# Mutating an antibody Fv against HPr

The target is the phosphotransferase system protein HPr from Lachnospiraceae.

Target sequence (residues unprefixed): MKFKIRLENTQDAEEFVNAASQCGSDIDLHSGVVYIDGKSLLGVLAMGIKRELDVHVSEHDDSVFLNAVKKFVVA

Starting Fv (heavy chain H: and light chain L:, each numbered sequentially): VH: EVQLVQSGGGLVKPGGSLRLSCAASGITLSNDIMSWVRQAPGKGLEWVSVITSGGWTLYADSVKGRFTISRDNSKNTLYLQMNSLRAEDTAVYYCARLLLIPDGNAPFDYWGQGTLVTVSS VL: DIQMTQSPSSLSASVGDRVTITCRASQSVGRRLNWYQQKPGKAPKLLIYAASKLQSGVPSRFSGSGSETEFTLTISSLHPDDFATYYCQQSSGYSGITFGQGTKVEIK

Predicted starting complex, target first:
């Protein structure tokens, strides 16, 4: 499952990482060919705030996680 | 060749302040993730702080509110401002580069020589 | 926060011995585990990254293995230059980076 997000500040990054860390699925953030663990706060901040990032989730039925991060989803 | 040359350590009384400096050559600090790591006498390594290429910062809980990591891109120099110093802050302080690898791993691949900070009455 | 525990805390060994050091994480870190060597009065030196990948310029007698919560550093045949303290380090933690407490390798 794939979707795009945008995190506007460090608080958004913390909320995303907290939600991702509670998820049983693998969660990766991609920007082109570069990717990092979506459960790593350092990795998320290094990848970039105020940018579009591609989220890859290994399982398809993660409604708790998706609800927690839907405020960051972009078109 | 990459070099990280540190300065600014010394003896300070509890409650005092110091600023550590780390001057880089062979790399451009504004493009990198930079960090401070400390080692108390006879003890292991403890991560202190990191600053990302985008300027975002993280701190260990033990130093939050007291220490500030920063850099001056025009001087290619990393700083650690240490305020409200305590005896337990006594350590050798290293600056180091974090290399962010795909899959989120971040080893420290370059290290400064270390600077001793002693906090004592 | 992810705690890293090394064992043993110290060991005595002879030149030529096979040495194994373990590192345990309180939570899974995947393969985001790095190993460092430190000699007295010197900065740490990166040996192994991503659990098992050898840093450029590091002798092949050093190897790393493991994933998730259990990791090992192995020196297949100890050299005089290998008497040092070794640290593991993780970078997957929610609140940052943590190191193991270190393992000192001494001459028997």
């Amino acid at each position: 499952m794939k979707f795009k997000i945008r995190l506007e500040n460090t608080q958004d990054a913390e909320e995303f990482v907290n939600a991702a860390s509670q998820c049983g699925s693998d969660i990766d953030l991609h920007s082109g060919v570069v990717y990092i663990d979506g459960k790593s706060l350092l990795g998320v901040l290094a990848m970039g705030i105020k940018r579009e990032l591609d989220v890859h989730v290994s399982e398809h039925d993660d409604s708790v996680f998706l609800n927690a991060v839907k405020k960051f989803v972009v078109a | 060749e990459v070099q990280l040359v540190q300065s600014g350590g010394g003896l300070v009384k509890p409650g005092g302040s110091l600023r550590l400096s780390c001057a880089a050559s062979g790399i451009t600090l504004s493009n990198d993730i930079m960090s401070w790591v400390r080692q108390a006498p006879g003890k292991g390594l403890e991560w202190v702080s990191v600053i990302t290429s985008g300027g975002w910062t993280l701190y260990a809980d033990s130093v939050k509110g007291r220490f500030t990591i920063s850099r001056d891109n025009s001087k290619n120099t990393l700083y650690l401002q240490m305020n409200s110093l305590r005896a337990e802050d006594t350590a050798v302080y290293y600056c180091a580069r974090l290399l962010l690898i795909p899959d989120g791993n971040a080893p420290f691949d370059y290290w400064g020589q270390g600077t001793l900070v002693t906090v004592s009455s | 926060d992810i705690q890293m525990t090394q064992s043993p805390s110290s060991l005595s060994a002879s030149v030529g011995d096979r040495v194994t050091i373990t590192c345990r994480a309180s939570q899974s870190v995947g393969r985001r585990l790095n190993w460092y060597q430190q000699k007295p009065g010197k900065a740490p030196k990166l040996l192994i990254y991503a659990a098992s990948k050898l840093q450029s310029g590091v002798p092949s007698r050093f190897s790393g293995s493991g994933s998730e919560t259990e990791f090992t550093l192995t020196i297949s045949s100890l050299h005089p230059d290998d008497f040092a303290t070794y640290y593991c380090q993780q970078s997957s933690g929610y609140s940052g980076i943590t190191f193991g407490q270190g393992t000192k390798v001494e001459i028997k």

Every structure and every verdict on binding here comes from computation, not measurement.

## H:L98K, L:R32S and L:Y94W

These mutations fall in CDR-H3, CDR-L1 and CDR-L3. The starting Fv has no reliable placement on HPr, so the old residues have no known partners. With all three in place, the binder is predicted to bind worse. It remains unplaced, leaving no structural explanation.

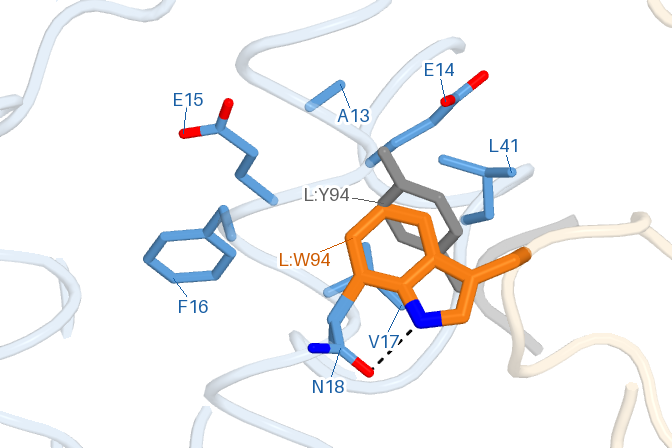
L:Y94W near target V17, N18 and L41, with the old binder overlaid on the new pose (old side chain gray, new orange, target blue). Each close-up shows one of several predicted models, with close polar atoms joined by dashes; the text follows the consensus of the predictions, so the two can differ.

## H:D103F and L:G93V

This variant puts hydrophobic side chains into CDR-H3 and CDR-L3, again at positions without assigned contacts. The pair is predicted to hurt binding. No dependable pose emerges to show why.

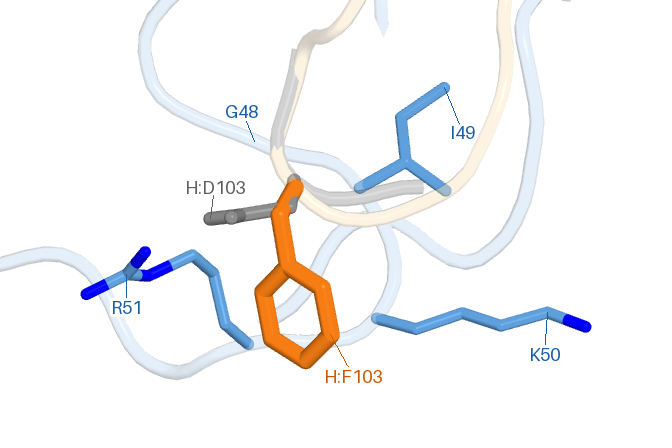
H:D103F near target G48, I49, K50 and R51, with the old binder overlaid on the new pose.

## L:S91A and L:S92V

Neighboring CDR-L3 serines, their partners unknown, lose their hydroxyls. The binder is predicted to be tighter, and it becomes the parent sequence, the basis for further mutations.

A credible pose appears, with L:A91 brushing S40 and L:V92 grazing K39, S40 and L41. Such light contacts explain little, though the pair may favor a loop shape that suits this surface.

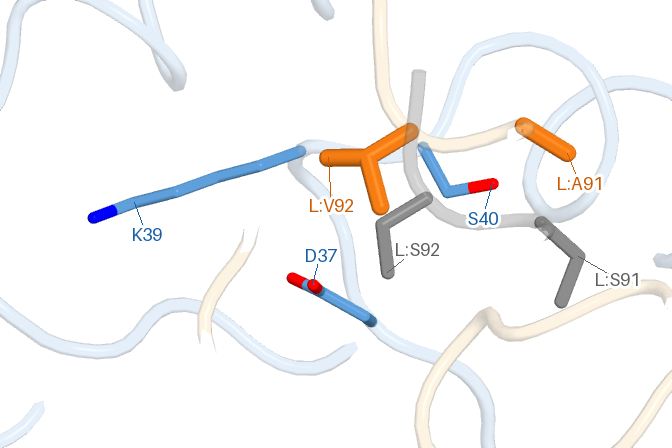
L:S91A and L:S92V beside target D37, K39 and S40.

## H:L58K, L:R32G and L:G93K

In the parent sequence, H:L58 of CDR-H2 rests against helical L41 and L45, L:R32 forms a salt bridge with D37, and L:G93 skims L41. Predicted binding moves sharply downward.

The pose is no longer reliable. Placing lysines beside leucines and removing a salt bridge could each be costly, but their effects cannot be separated.

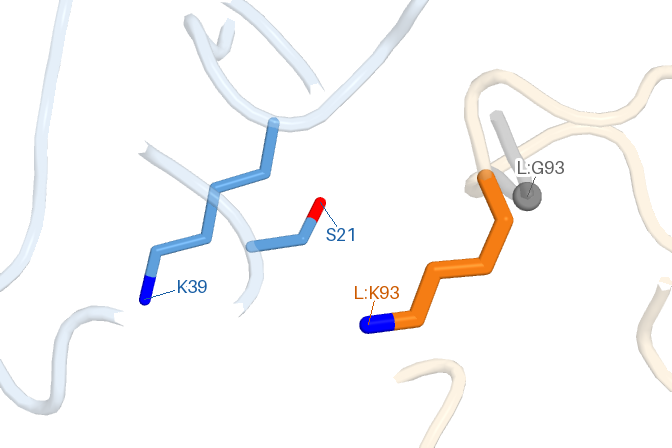
L:G93K near target S21 and K39, with the variant overlaid on the earlier pose.

## H:G54Q, L:G30R and L:Y94T

The glycines, in CDR-H2 and CDR-L1, have no lasting target contact, while L:Y94 lightly touches V17, N18 and L41. With these mutations, the model suggests better binding, and all three are kept.

The pose shifts. H:Q54 meets G48, L:T94 packs against V17, and L:R30 forms salt bridges with D26, D28 and D37. H:L58 and H:L98 gain packing on L42, although H:L100 leaves G43 and H:P102 loses a backbone hydrogen bond to D37. Arginine suits the acidic patch, but the credit belongs to the set.

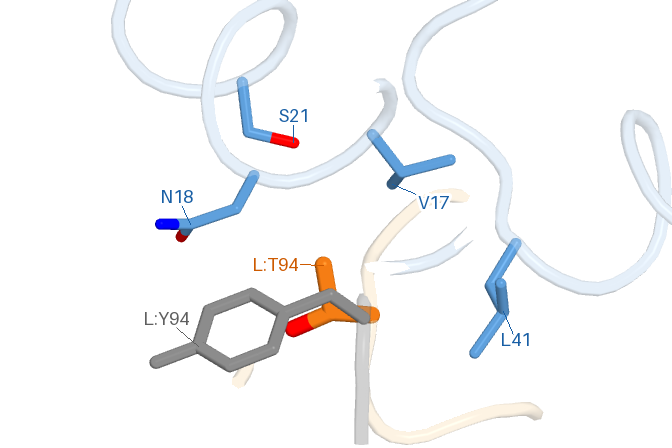
L:Y94T among target V17, N18, S21 and L41.

## H:L58Y and L:R30Y

H:L58 covers L41, L42 and L45, and L:R30 pairs with the acidic patch. The tyrosines are predicted to weaken binding.

In a shifted pose, H:Y58 hydrogen-bonds to E14 and L:Y30 to K39. These bonds probably fail to repay the lost salt bridges and the packing that H:L58 and H:L98 made with L42.

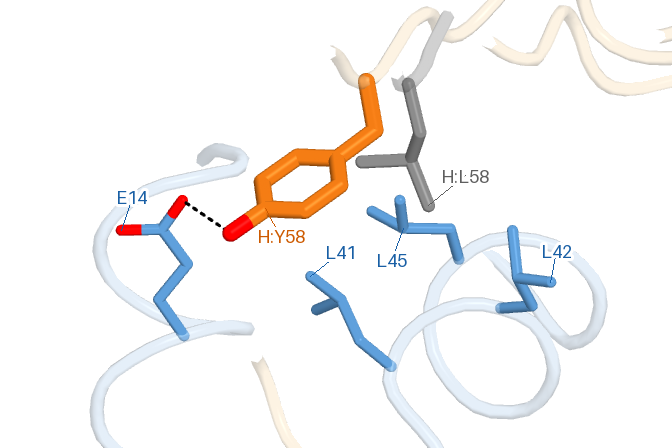
H:L58Y with target E14, L41, L42 and L45.

## L:R32Y

L:R32 lies against D37 and forms salt bridges with D28 and D37, both on strands. The variant is computed to be tighter than the parent sequence and replaces it.

L:Y32 still packs against D37 and hydrogen-bonds to D28. With L:R30 already supplying positive charge, a rigid ring with a hydroxyl may serve better than another flexible cation.

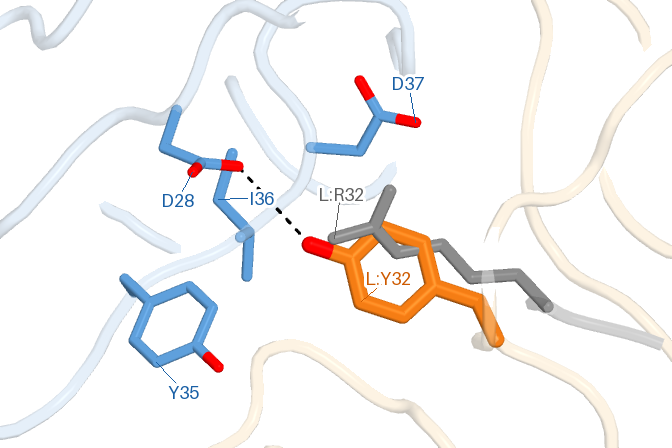
L:R32Y beside target D28, Y35, I36 and D37.

## H:L58E and H:P102Y

H:L58 sits on the helix leucines, while H:P102 in CDR-H3 brushes V33, V34 and Y35. The predicted direction of binding is downward.

H:Y102 packs against V33, but H:E58 finds no stable partner. H:W56 moves from I49 toward L42, H:T52 loses L45, and L:G93 loses a backbone hydrogen bond to L41. A carboxylate is probably a poor match for the leucines, though replacing proline may also matter.

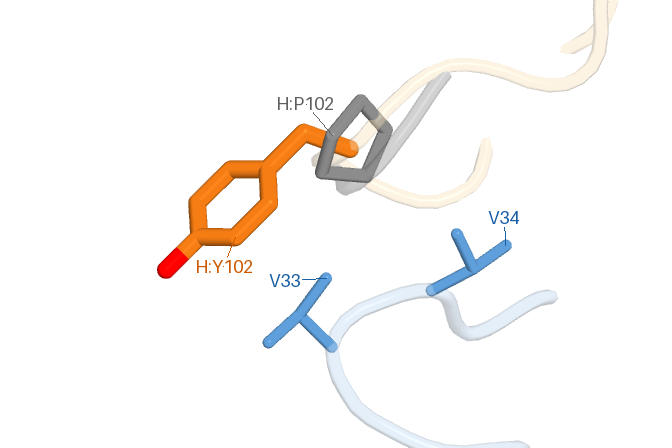
H:P102Y next to target V33 and V34.

## L:Y32R and L:V92S

Both mutations restore starting residues. L:Y32 engages D28 and D37, and L:V92 only grazes D37 and S40. With these reversions, the binder is expected to bind worse.

The L:R32 salt bridges return and CDR-H3 gains contact with Y35, but the L:G93 backbone bond and the H:Q54 packing on G48 disappear. This agrees with the earlier preference for tyrosine, while leaving the role of L:S92 unresolved.

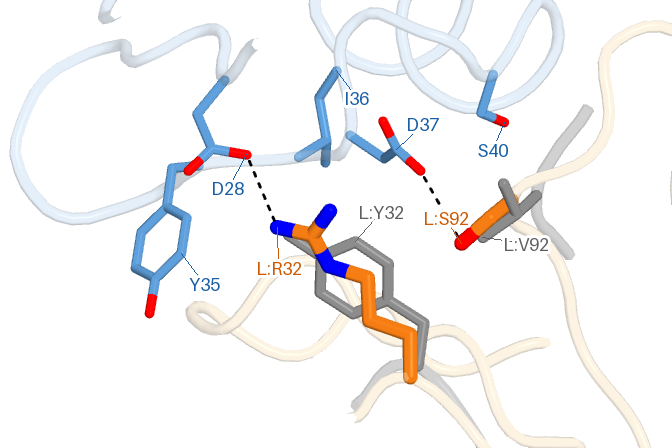
L:Y32R and L:V92S with target D28, Y35, D37 and S40.

## H:I101D

H:I101, in CDR-H3, makes only glancing contact with V34 and Y35. Aspartate here hurts predicted binding.

Those contacts persist, while the L:G93 bond to L41 is lost. A charge may be unwelcome near these hydrophobic residues or may disturb the loop, but the local contacts do not settle it.

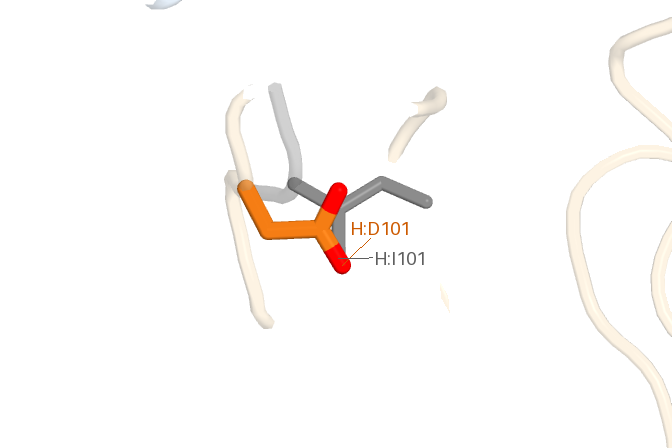
H:I101D, with no target residue close enough to be drawn.

## L:G93Y

The backbone of L:G93 hydrogen-bonds to that of L41. The variant is predicted to be much looser than the parent sequence.

L:Y93 loses the bond and merely skims L41. Packing by H:Q54 on G48 and by L:R30 on D26 also goes. Glycine probably permits a close approach or backbone shape that a bulky residue cannot.

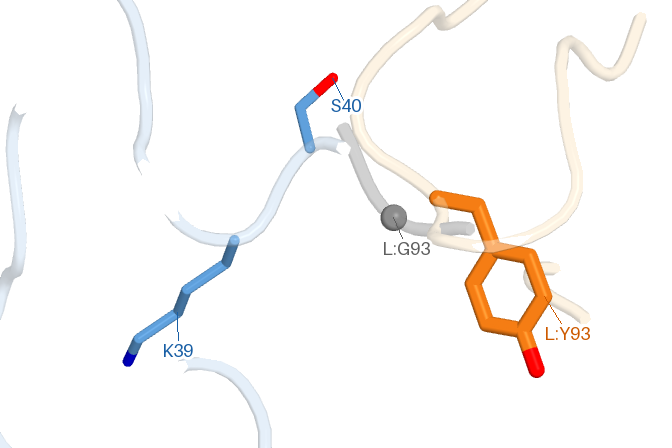
L:G93Y near target K39 and S40.

## H:P102V, L:G93Y and L:I97L

H:P102 brushes V33 through Y35, L:G93 bonds to L41, and L:I97 in CDR-L3 packs against L42. Predicted binding goes down.

L:L97 keeps L42, H:V102 stays peripheral, and L:Y93 again lacks the backbone bond. The decline is milder than with L:G93Y alone, so its companions may compensate, though the contacts do not show how.

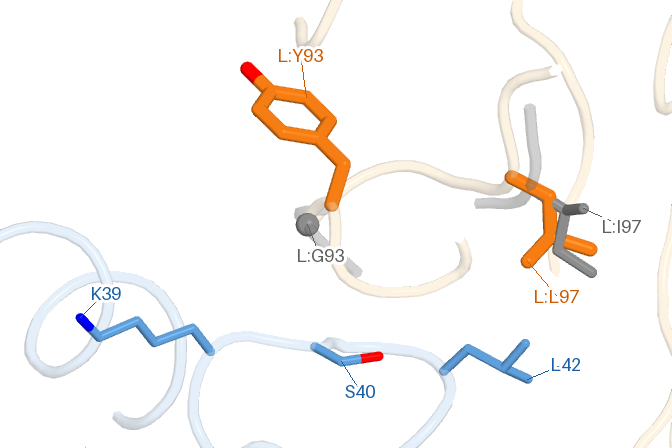
L:G93Y and L:I97L with target K39, S40 and L42.

## H:Q54R and L:R30K

H:Q54 lies against G48 and hydrogen-bonds to the I49 backbone, while L:R30 engages the acidic patch. With both replaced, the binder is predicted to bind far worse.

No trustworthy pose remains. Arginine may not reproduce the glutamine's fit, and lysine offers fewer hydrogen-bonding options than arginine. Either could contribute.

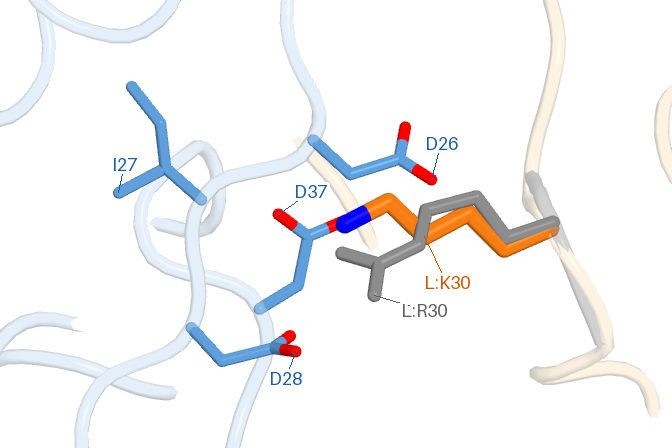
L:R30K near target D26, D28 and D37, with the variant overlaid on the earlier pose.

## H:W56L and H:D103N

H:W56 in CDR-H2 packs against T10 and I49, and H:D103 just reaches Y35. The pair is predicted to help binding and is carried forward.

H:L56 trades T10 for L45 while keeping I49, and H:N103 settles against Y35. Leucine may fit better beside the helix, and a neutral amide may suit the aromatic ring, but neither is tested alone.

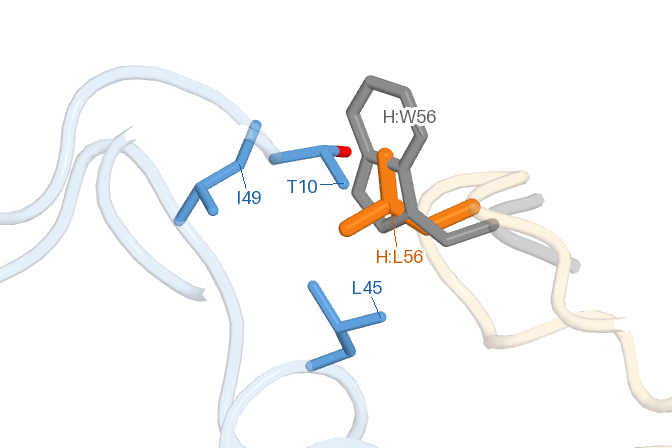
H:W56L among target T10, L45 and I49.

## H:A106L

H:A106 in CDR-H3 has no persistent target contact. The variant is modelled as tighter and becomes the parent sequence.

H:L106 reaches L42, and H:N103 gains a backbone hydrogen bond to Y35. The longer side chain probably fills hydrophobic space that alanine leaves empty, which may also steady the loop.

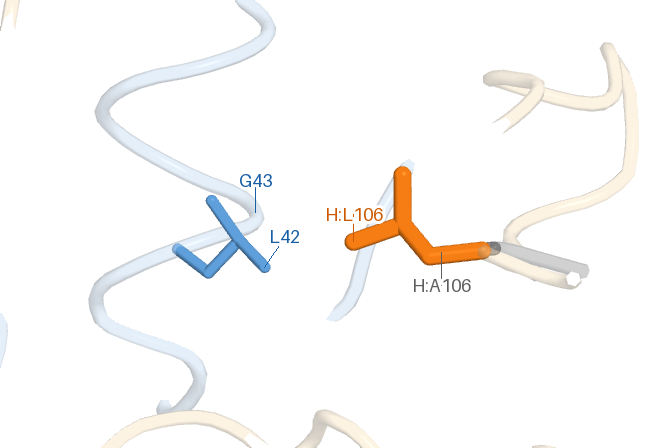
H:A106L beside target L42 and G43.

## H:I101L

H:I101 still only skims V34 and Y35. Predicted binding moves in neither direction appreciably, and the parent sequence stays.

H:L101 makes the same light contacts. The H:N103 bond to Y35 and the L:R30 salt bridge to D26 drop out without evident cost. Together with the aspartate result, this suggests that hydrophobic character matters more here than exact shape.

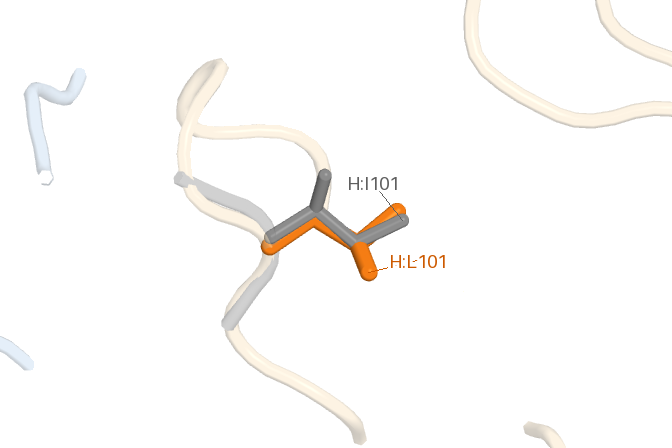
H:I101L, with no target residue near enough to be shown.

## H:I33F

H:I33 in CDR-H1 packs against helical A46. With phenylalanine in place, the binder is expected to bind much worse.

H:F33 touches both L45 and A46, but H:V50 loses L42, and H:T52 and H:L56 lose L45. The ring probably props CDR-H2 away from the helix.

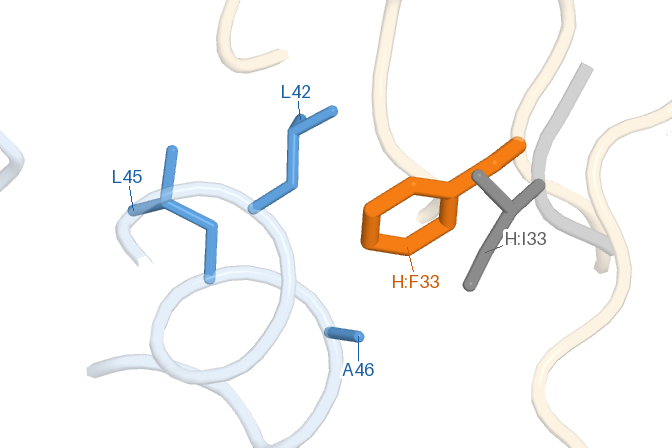
H:I33F with target L42, L45 and A46.

## H:N105W and L:R30K

H:N105 in CDR-H3 has no regular partner on the target, and L:R30 rests on D26 within the acidic patch. These mutations are predicted to hurt binding.

H:W105 gains no contact. L:K30 keeps the salt bridges but loses the D26 packing, and the H:N103 bond to Y35 goes. Either mutation may be responsible. Because the pose survives with lysine here, H:Q54R probably contributed to its earlier loss.

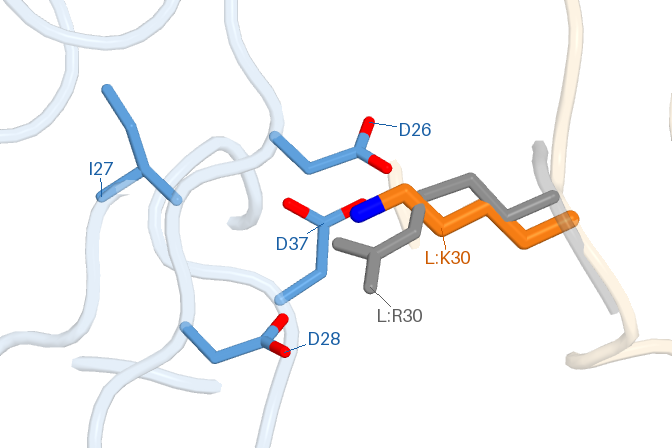
L:R30K beside target D26, I27, D28 and D37.

## What the predictions favor against HPr

The best design carries H:G54Q, H:W56L, H:D103N, H:A106L, L:G30R, L:R32Y, L:S91A, L:S92V and L:Y94T. It has a confidently modelled interface and is predicted to bind far better than the starting Fv.

Final sequence: VH: EVQLVQSGGGLVKPGGSLRLSCAASGITLSNDIMSWVRQAPGKGLEWVSVITSQGLTLYADSVKGRFTISRDNSKNTLYLQMNSLRAEDTAVYYCARLLLIPNGNLPFDYWGQGTLVTVSS VL: DIQMTQSPSSLSASVGDRVTITCRASQSVRRYLNWYQQKPGKAPKLLIYAASKLQSGVPSRFSGSGSETEFTLTISSLHPDDFATYYCQQAVGTSGITFGQGTKVEIK

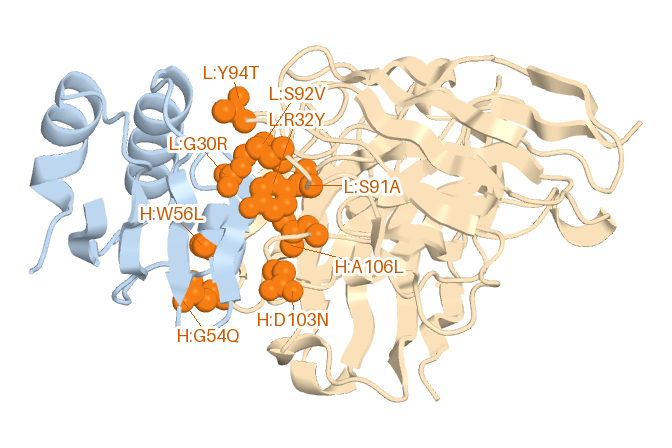
The final complex, with the target pale blue, the binder pale orange and side chains that differ from the start as orange spheres.

The predictions favor aliphatic side chains over the helix spanning L41 to A46. H:V50, H:L58, H:L106 and L:I97 gather around L42, H:T52 and H:L56 cover L45, and H:I33 and H:L100 meet A46. At the margins, H:Q54 bonds to the I49 backbone and L:T94 rests on V17.

The acidic patch of D26, D28 and D37 favors arginine at L:30 with tyrosine at L:32. Backbone hydrogen bonds complete the interface, from H:P102, H:N103 and H:G104 to Y35 and from L:A91 to S40.

The clearest things to avoid are aromatic bulk at H:33 or L:93 and negative charge at H:101. Glycine remains preferred at L:93, although its bond to L41 is not evident in the final model. Replacing H:L58 or L:R30 also looks unfavorable, though that evidence comes only from combined mutations.